# Side-chain changes in a nanobody designed against YddE

Target, the putative isomerase YddE: MKQYIVDAFTDRVFSGNPAAVCVMESFPDEGIMKSIAAENNLSETAFAVKENGRYHLHWFTPKSEIDFCGHATLAASYVLFNYFEKDAEKLDFHGKRGDFSVSRDADMIKMYFPAYKLEHIEITETMIDALGTIPLAAYKDRDILFVLRDESEVRDLQPDMSLLSQLDGACIAVTAKGTDYDCVSRVFAPSVGVNEEPVTGSTHCMIVPYWCKRMNRSSITAFQASQRTGILYCEYSDDTVCVSGKAALFSVNEIVGL

Starting binder, a 122-residue nanobody: QVQLVESGGGLVQAGGSLRLSCAASGRMDGIAFMGWFRQAPGKERDIVAAIELEDDEPYYADSVKGRFTISRDNAKNTVYLQMNSLKPEDTAVYYCNAHDSRRSRGKRNSSWGQGTQVTVSS

Computed backbone of the complex, before any changes:
Amino acid sequence: MKQYIVDAFTDRVFSGNPAAVCVMESFPDEGIMKSIAAENNLSETAFAVKENGRYHLHWFTPKSEIDFCGHATLAASYVLFNYFEKDAEKLDFHGKRGDFSVSRDADMIKMYFPAYKLEHIEITETMIDALGTIPLAAYKDRDILFVLRDESEVRDLQPDMSLLSQLDGACIAVTAKGTDYDCVSRVFAPSVGVNEEPVTGSTHCMIVPYWCKRMNRSSITAFQASQRTGILYCEYSDDTVCVSGKAALFSVNEIVGL
Amino acid sequence: QVQLVESGGGLVQAGGSLRLSCAASGRMDGIAFMGWFRQAPGKERDIVAAIELEDDEPYYADSVKGRFTISRDNAKNTVYLQMNSLKPEDTAVYYCNAHDSRRSRGKRNSSWGQGTQVTVSS
């Protein structure tokens, strides 16, 4: 079985968010897919089968199947566009949450999501203690977004992961205006066992509307300043966020011993 | 290490004004911010206003912007909170806080006063 390892949201290997991608003629047993994802031990493994002119897509963490993964969908789309559907500019997918599409523009892979709401929240003692600083503002939806003073404060932050895990948000993001990019962010998810995310597409559904409104612009380039780094090219219009990125192929592997 | 003493709370009618004072003593090196938090019954302490000691840059919670003013007297190591146009929703225990920039862990990064009650009657 052939497997592709792809770094999502980057134009070079060793950056971005790595995902494994398996493209196959039929799905193996669910237990086999779960075992492959555990063996890979990457953030996610995506499995794709072509069915009636579209791709059925499954995403697995090392522990379990999940309903959707943005960076693994970008990685899978990269493999499909470059090796299976070379003339296509759009891919149609069936996933656990229903049907969706991914498009490309040259080497840019584009995905569309509903924007998160920006509900302003009060800044509590626990938030300040978790961050080690007073943020300029705080917003909540599924995630919590903290606005910091500048890019250096974002890059230098060393939050208390135990206190961050007490906050009521799936992901905890910090953001500031960037110097080389329109904005710079970092994303933490200690409550789910991931202290810092390499690159997080979903939380940009909150980050992007914030900066687009503040800058009075419909498009921005976002930098996620994790150790691996990542670049997201984003647009905001009509309560929809377009999250786009490049990908880099790290390896093509043959799985043997099945 | 830093000791904080608040004063100036009390009972006031809605629309009235109060001025809180916070005198700091002890070791001030490494303190990044001084400011005010408030705690309503059954809730966590929320920030009200803060001032950066390096450049006097103020921060205000949205709920108090335009009504409250934070200031500092460096010679006395004292921070003031002028509270105007007070509302019943401002009723809380107000705590002075000094935040130490050297630590990232919880309450060990902060010194707290004993608190002063502000009650705004309608």
């Amino acid at each position: 079985m052939k497997q592709y390892i792809v770094d999502a949201f980057t134009d070079r290997v060793f950056s971005g968010n790595p995902a494994a991608v398996c493209v196959m003629e039929s799905f193996p047993d669910e237990g086999i897919m779960k075992s492959i994802a555990a063996e890979n031990n990457l953030s996610e493994t995506a499995f794709a089968v072509k069915e009636n002119g579209r791709y059925h897509l499954h995403w697995f963490t090392p522990k379990s199947e999940i309903d959707f993964c943005g960076h693994a969908t970008l990685a899978a789309s990269y493999v499909l566009f470059n090796y299976f559907e070379k003339d296509a500019e759009k891919l149609d997918f069936h996933g656990k949450r229903g049907d969706f599409s991914v498009s490309r523009d040259a080497d840019m892979i584009k995905m569309y999501f509903p924007a998160y709401k920006l509900e302003h929240i009060e800044i509590t003692e626990t938030m300040i203690d978790a961050l080690g600083t007073i943020p300029l503002a705080a917003y909540k939806d599924r995630d919590i977004l903290f606005v910091l003073r500048d890019e250096s404060e974002v890059r230098d932050l060393q939050p208390d992961m135990s206190l961050l895990s007490q906050l009521d948000g799936a992901c905890i993001a910090v953001t500031a205006k960037g110097t080389d990019y329109d904005c710079v962010s970092r994303v933490f998810a200690p409550s789910v066992g991931v202290n810092e995310e390499p690159v997080t597409g979903s939380t940009h559904c909150m980050i992007v509307p914030y900066w687009c409104k503040r800058m009075n612009r419909s498009s921005i380039t976002a930098f996620q300043a994790s150790q691996r780094t990542g670049i997201l090219y984003c647009e905001y219009s009509d309560d929809t966020v377009c999250v786009s990125g490049k990908a880099a192929l790290f390896s093509v592997n043959e799985i043997v011993g099945l | 290490q830093v000791q904080l003493v608040e004063s100036g709370g009390g009972l006031v009618q809605a629309g009235g004004s109060l001025r809180l004072s916070c005198a700091a003593s002890g070791r001030m090196d490494g303190i990044a911010f001084m400011g005010w938090f408030r705690q309503a019954p059954g809730k966590e302490r929320d920030i009200v206003a803060a001032i950066e000691l390096e450049d006097d840059e103020p921060y205000y919670a949205d709920s108090v912007k335009g009504r409250f003013t934070i200031s500092r007297d460096n010679a006395k190591n004292t921070v003031y909170l002028q509270m105007n146009s007070l509302k019943p929703e401002d009723t809380a225990v107000y705590y002075c806080n000094a935040h130490d920039s050297r630590r990232s862990r919880g309450k060990r990064n902060s010194s707290w006063g004993q608190g002063t009650q502000v009650t705004v009657s309608s």

The site centres on target His120 to Leu136, a short helix and its flanking residues, together with Arg149. It presents hydrophobic Ile123, Ile128 and Ile134 beside acidic Glu122, Glu125 and Asp129. Residues are numbered sequentially along each chain, not by an antibody scheme.

The binder's framework supplies much of the starting interface. Its Arg45 and Ile47 form backbone hydrogen bonds with target Glu125 and Ile123, respectively, while its Phe37 and Trp112 lie against the helix. From the binder's variable loops (CDRs), Phe33 and Tyr59 rest on target Ile134, and Glu52 pairs with target Arg149.

Every structure here is computed, and every statement about binding rests on a prediction rather than a measurement.

## Serine 104 to leucine

Binder Ser104, in CDR3, has no stable contact with the target. For this binder, the change to leucine is predicted to be roughly neutral for binding. Leu104 finds no lasting partner either, so its added hydrophobic surface probably goes unused. The starting design remains the running best.

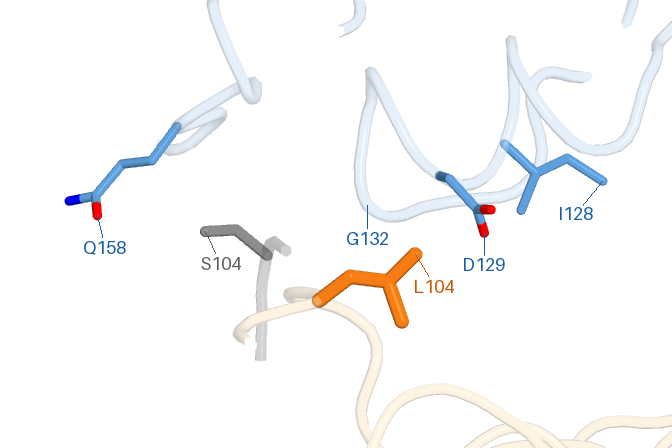
Serine 104 to leucine near target Ile128, Asp129, Gly132 and Gln158, with the old side chain gray, the new one orange and target residues blue. Throughout, dashed lines are the polar contacts of just the one model drawn; some don't hold up in repeat predictions, and the text doesn't count them.

## Methionine 28 to leucine

Binder Met28 lies in CDR1, off the interface. Should it become leucine, recognition of the target is expected to improve, and this variant becomes the running best. Leu28 also stays clear of the target, but binder His99 gains a hydrogen bond to target Asp129. The effect may be indirect, since contacts at position 28 do not explain it.

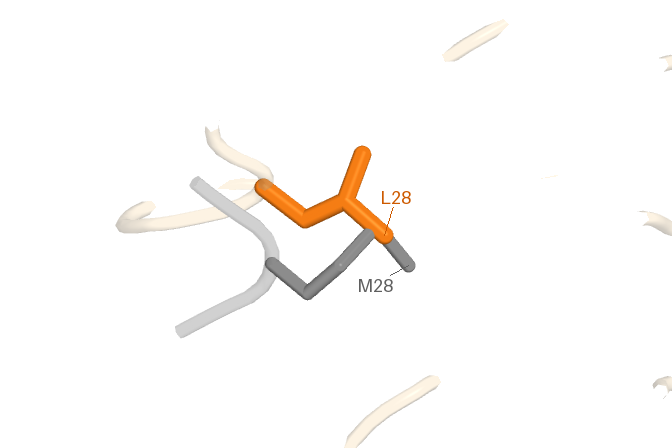
Methionine 28 to leucine, with no target residue near enough to be drawn.

## Phenylalanine 33 to tyrosine, alanine 50 to valine, arginine 102 to threonine and glycine 106 to histidine

In the running best, binder Phe33 sits against target Ile128 and Ile134. Binder Ala50 and Gly106 graze target Ile134 and Leu163, respectively, and binder Arg102 has no regular partner. Once these changes are introduced, the modelled interaction weakens sharply, and they are discarded. No reliable bound arrangement emerges. The added hydroxyl and larger valine might crowd target Ile134, but no single change can be blamed.

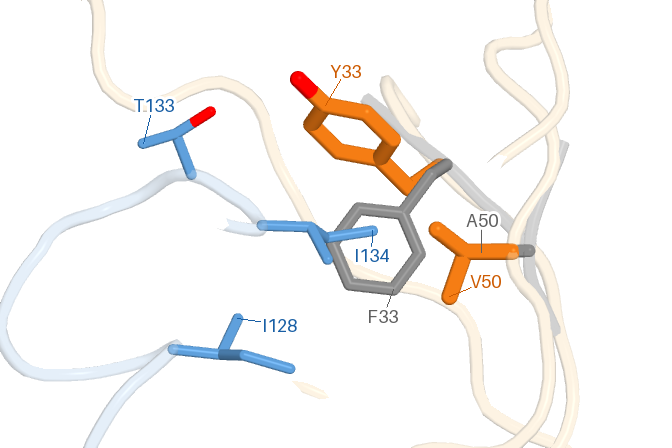
Phenylalanine 33 to tyrosine and alanine 50 to valine, overlaid on the earlier pose with target Ile128, Thr133 and Ile134.

## Histidine 99 to leucine

Binder His99, in CDR3, rests on target Ile128 and hydrogen-bonds to target Asp129. With leucine in its place, predicted affinity falls steeply, and the running best stands. The variant cannot be placed on the target with confidence. Hydrophobicity alone seems insufficient here, perhaps because a branched chain cannot reproduce the fit of a flat ring.

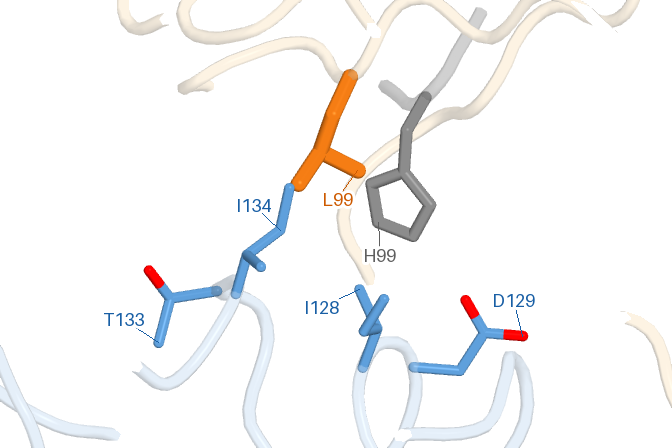
Histidine 99 to leucine, with target Ile128, Asp129, Thr133 and Ile134.

## Histidine 99 to proline, arginine 102 to leucine, lysine 107 to arginine and serine 110 to histidine

Within the binder's CDR3, His99 contacts target Ile128 and Asp129, Lys107 forms a salt bridge with target Glu125, Ser110 brushes target Asp129, and Arg102 is unengaged. The predicted consequence of these changes is greatly weakened binding, so none is kept. The complex has no dependable geometry. Proline removes the aromatic ring and restricts the backbone, making it a plausible but unproven cause.

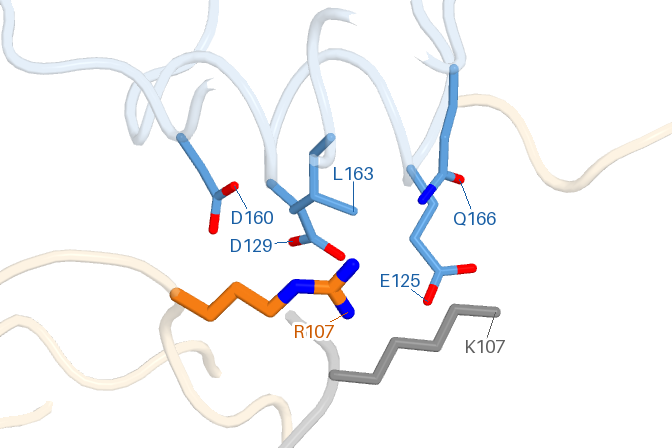
Lysine 107 to arginine, overlaid on the earlier pose with target Glu125, Asp129, Asp160, Leu163 and Gln166.

## Phenylalanine 33 to asparagine, tyrosine 59 to glutamate, histidine 99 to lysine and serine 110 to aspartate

Binder Phe33, Tyr59 and His99 together cover target Ile128, Ile134 and Leu136, while binder Ser110 just reaches target Asp129. For this binder, the combination is predicted to hinder binding severely, and it is dropped. No trustworthy pose results. Exchanging three rings for polar or charged groups probably leaves the hydrophobic patch poorly matched, although their effects cannot be separated.

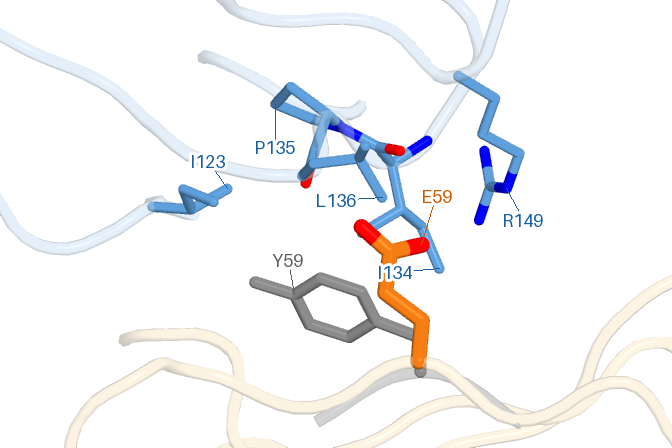
Tyrosine 59 to glutamate, overlaid on the earlier pose with target Ile123, Ile134, Pro135, Leu136 and Arg149.

## Tyrosine 59 to lysine, arginine 102 to serine, serine 104 to alanine and lysine 107 to asparagine

Binder Tyr59, in CDR2, lies on target Ile134 and Leu136. In the binder's CDR3, Lys107 pairs with target Glu125, Ser104 grazes target Asp160, and Arg102 has no lasting contact. Should these changes be made, recognition is expected to deteriorate greatly, so the running best is retained.

The binder shifts. Its Lys59 hydrogen-bonds to target Thr133 and the Ile134 backbone, forms a salt bridge with target Glu153, and presses against target Leu136 and the like-charged Arg149. The three new CDR3 residues hold no stable contacts, and binder Glu44 loses its hydrogen bonds to target Thr126. The new polar contacts apparently fail to offset the combined losses.

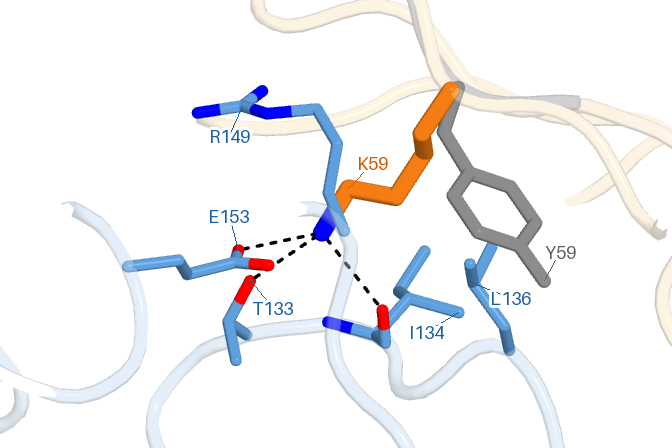
Tyrosine 59 to lysine, with the earlier binder overlaid on the new pose beside target Thr133, Ile134, Leu136, Arg149 and Glu153.

## Phenylalanine 33 to isoleucine

Binder Phe33, in CDR1, spans target Ile128 and Ile134. Once isoleucine is introduced, the computed interaction weakens drastically, and the change is rejected. The binder's placement becomes uncertain. Because isoleucine is also hydrophobic, the phenyl ring's reach and shape probably matter.

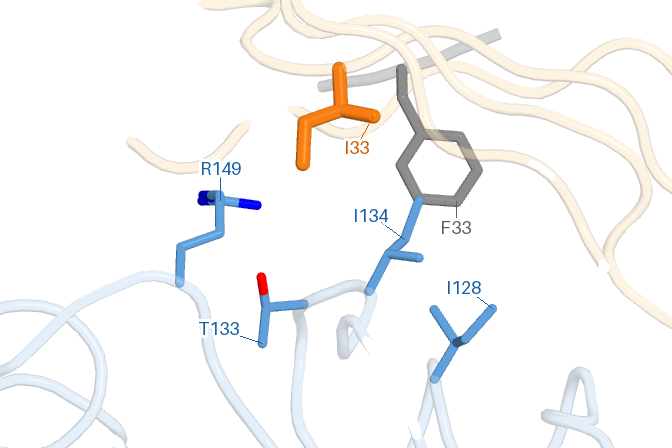
Phenylalanine 33 to isoleucine, with target Ile128, Thr133, Ile134 and Arg149.

## Glutamate 52 to tyrosine

Binder Glu52, in CDR2, forms a salt bridge with target Arg149. In the event of a change to tyrosine, affinity is predicted to increase, and this variant becomes the running best. Tyr52 lightly touches target Thr133, Ile134 and Arg149, while binder His99 loses its hydrogen bond to target Asp129. A ring may suit the edge of the hydrophobic patch better than a charge does, though such light contacts explain little.

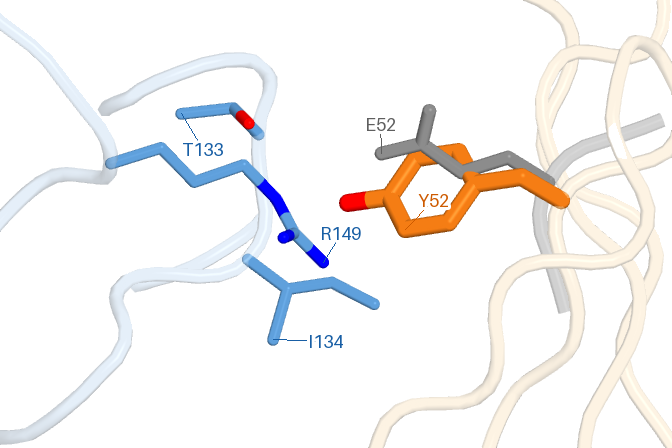
Glutamate 52 to tyrosine, with target Thr133, Ile134 and Arg149.

## Histidine 99 to phenylalanine, serine 101 to proline, arginine 105 to aspartate and arginine 108 to alanine

Binder His99 now only skims target Ile128 and Asp129. Binder Arg108 rests on target Gly132, while binder Ser101 and Arg105 lack steady partners. The predicted consequence of these changes is strengthened binding, and all four enter the running best.

Binder Phe99 settles against target Ile128 and Gly132, and binder Pro101 grazes that glycine. The binder's Asp105 and Ala108 make no lasting contact, and its Arg103 loses a hydrogen bond to the backbone of target Gln158. A flat, nonpolar ring at position 99 could explain both this gain and the loss with leucine, but no variant isolates it.

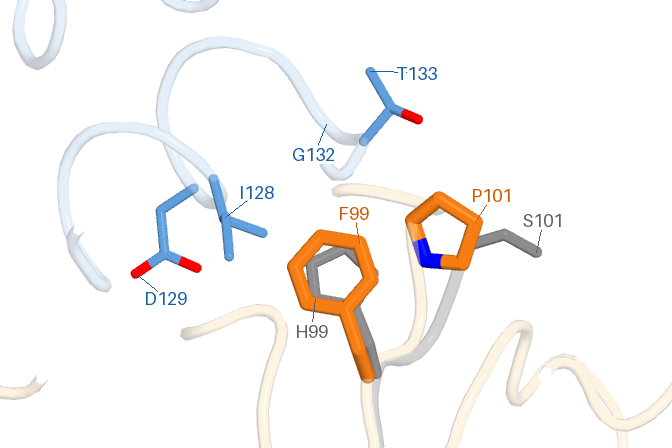
Histidine 99 to phenylalanine and serine 101 to proline, with target Ile128, Asp129, Gly132 and Thr133.

## Tyrosine 59 to isoleucine

Binder Tyr59 lies against target Ile134. For this binder, isoleucine is predicted to hinder binding, so tyrosine stays. Ile59 contacts target Ile134 and Leu136, binder Tyr52 closes onto target Ile134, and binder Asp55 gains a salt bridge with target Arg149. However, binder Ile47 no longer rests on target Ile128. The smaller side chain may therefore disturb the fit of neighbouring residues.

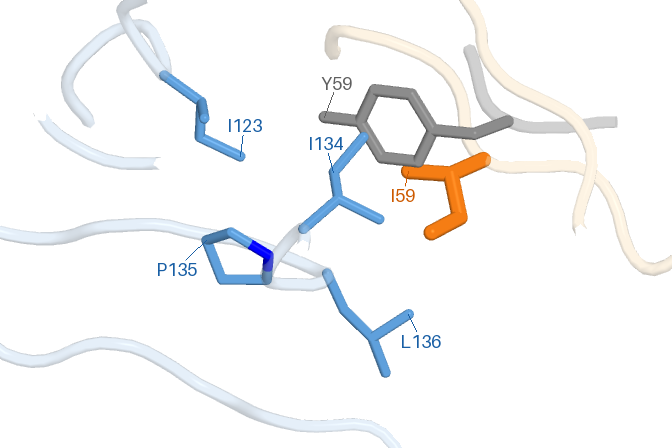
Tyrosine 59 to isoleucine, with target Ile123, Ile134, Pro135 and Leu136.

## Aspartate 100 to tyrosine

Binder Asp100, in CDR3, does not consistently touch the target. Should it become tyrosine, recognition is expected to continue essentially unaltered, and the change is not kept. Tyr100 is likewise unengaged, which probably explains the result. Binder Arg102 gains hydrogen bonds to the backbone of target Ala130 and Gln158, without evident benefit.

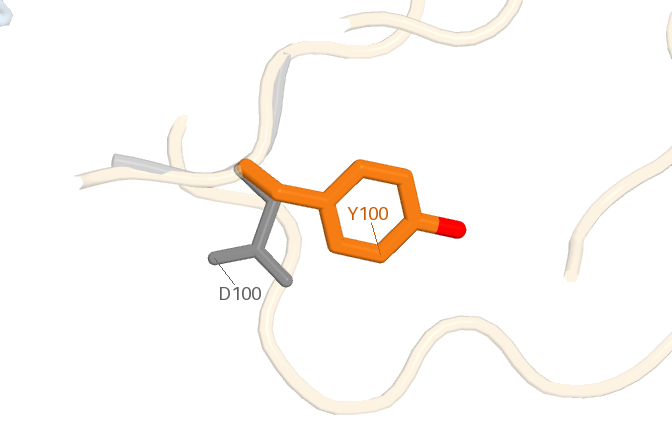
Aspartate 100 to tyrosine, with no target residue near enough to be drawn.

## Asparagine 109 to threonine

Binder Asn109, in CDR3, brushes target Asp129. Once threonine is introduced, the modelled interaction persists at about the same strength, leaving the running best in place. Thr109 loses that marginal contact, which presumably contributes little.

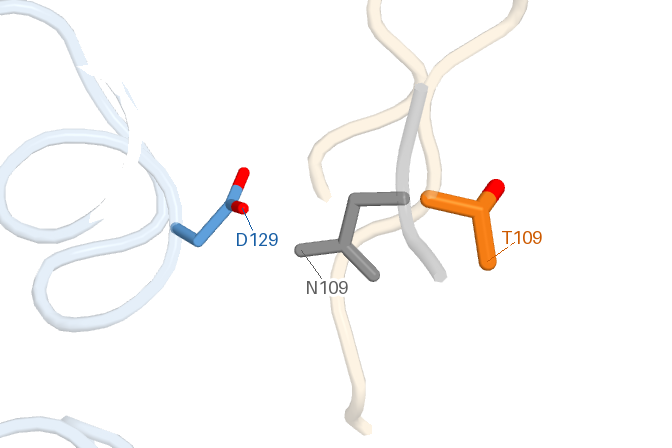
Asparagine 109 to threonine, with target Asp129.

## Aspartate 56 to glycine, proline 58 to threonine, alanine 108 to serine and asparagine 109 to threonine

Of these binder residues in CDR2 and CDR3, only Asn109 reaches the target, lightly touching its Asp129. In the event of all four changes, predicted affinity stays roughly level, and none is carried forward. Binder Ser108 now grazes target Asp129, while the other three have no stable contact. These positions appear peripheral.

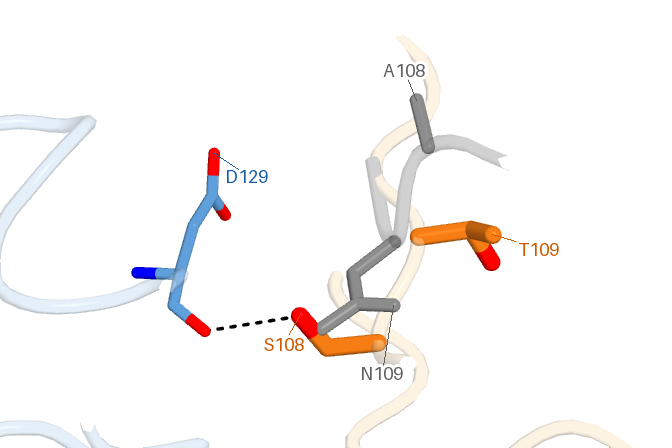
Asparagine 109 to threonine and alanine 108 to serine, with target Asp129.

## Tyrosine 59 to threonine, phenylalanine 99 to proline, proline 101 to glutamate and arginine 103 to asparagine

Binder Tyr59 covers target Ile134, and binder Phe99 covers target Ile128 and Gly132. Binder Pro101 and Arg103 skim target Gly132 and Asp160, respectively. The computed consequence of these changes is much weaker binding, and the variant is set aside. No convincing complex emerges. Losing two interface rings is a likely cause, though the other changes may contribute.

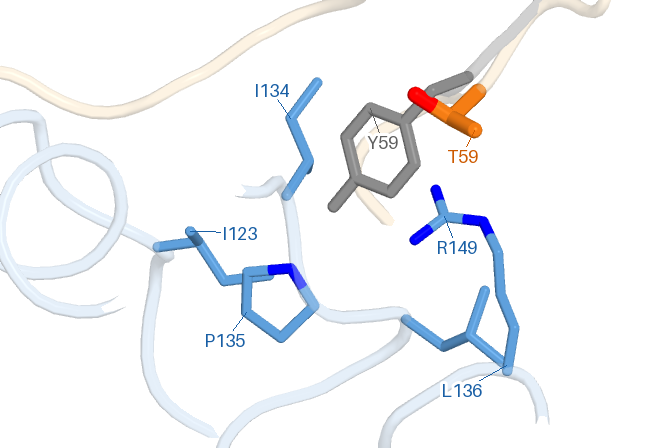
Tyrosine 59 to threonine, overlaid on the earlier pose with target Ile123, Ile134, Pro135, Leu136 and Arg149.

## Arginine 102 to proline

Binder Arg102, in CDR3, has no persistent target partner. For this binder, proline is predicted to make little difference to binding, so the running best is unchanged. Pro102 lies against target Gly132, but this extra contact seems to bring no net gain.

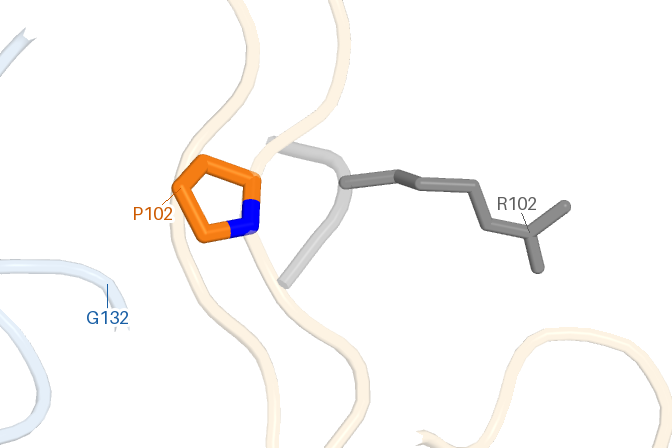
Arginine 102 to proline, with target Gly132.

## Phenylalanine 33 to glutamine

Binder Phe33 rests on target Ile134. Should it become glutamine, recognition is expected to deteriorate severely, and phenylalanine is retained. The variant has no well-defined bound position. A flexible, polar amide probably cannot replace the ring's packing, consistent with the shape requirement suggested by isoleucine.

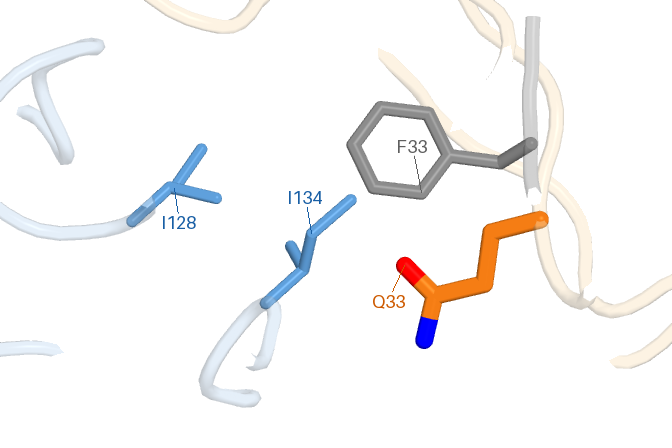
Phenylalanine 33 to glutamine, with target Ile128 and Ile134.

## The final design and what the predictions favor

The best design overall: QVQLVESGGGLVQAGGSLRLSCAASGRLDGIAFMGWFRQAPGKERDIVAAIYLEDDEPYYADSVKGRFTISRDNAKNTVYLQMNSLKPEDTAVYYCNAFDPRRSDGKANSSWGQGTQVTVSS

It carries methionine 28 to leucine, glutamate 52 to tyrosine, histidine 99 to phenylalanine, serine 101 to proline, arginine 105 to aspartate and arginine 108 to alanine. Its predicted binding is far better than that of the starting design, and its interface is modelled with confidence.

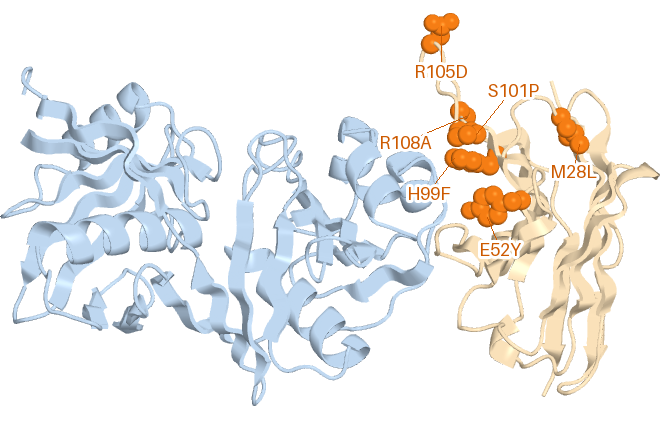
The final complex, with the target pale blue, the binder pale orange and side chains that differ from the start as orange spheres.

The predictions favor aromatic rings over the target's Ile128, Gly132 and Ile134. The evidence is clearest for binder Phe33, where isoleucine and glutamine each cause a large loss. At binder position 59, tyrosine is preferred to isoleucine. At position 52 it is preferred to glutamate, and it hydrogen-bonds to target Arg149 in the final model. Binder position 99 appears to want a ring too, although phenylalanine's advantage is seen only alongside three other changes. Binder Leu28 is favored for reasons the contacts leave unclear.

The binder's framework carries the rest of the modelled interface. Its Phe37, Ile47 and Trp112 provide nonpolar packing, its Arg45 forms a salt bridge with target Glu125, its Glu44 hydrogen-bonds to target Thr124 and Thr126, and its Asp62 hydrogen-bonds to target His120. No variant changes these residues, so their best side chains remain untested.

The predictions argue against replacing the rings at binder positions 33, 59 and 99 with branched aliphatic side chains. Variants placing amides, charges, threonine or proline among these positions also fare poorly, mostly in combination with other changes. Changes confined to the CDR3 fringe tend to be neutral, and an added salt bridge or hydrogen bond does not by itself signal better predicted binding.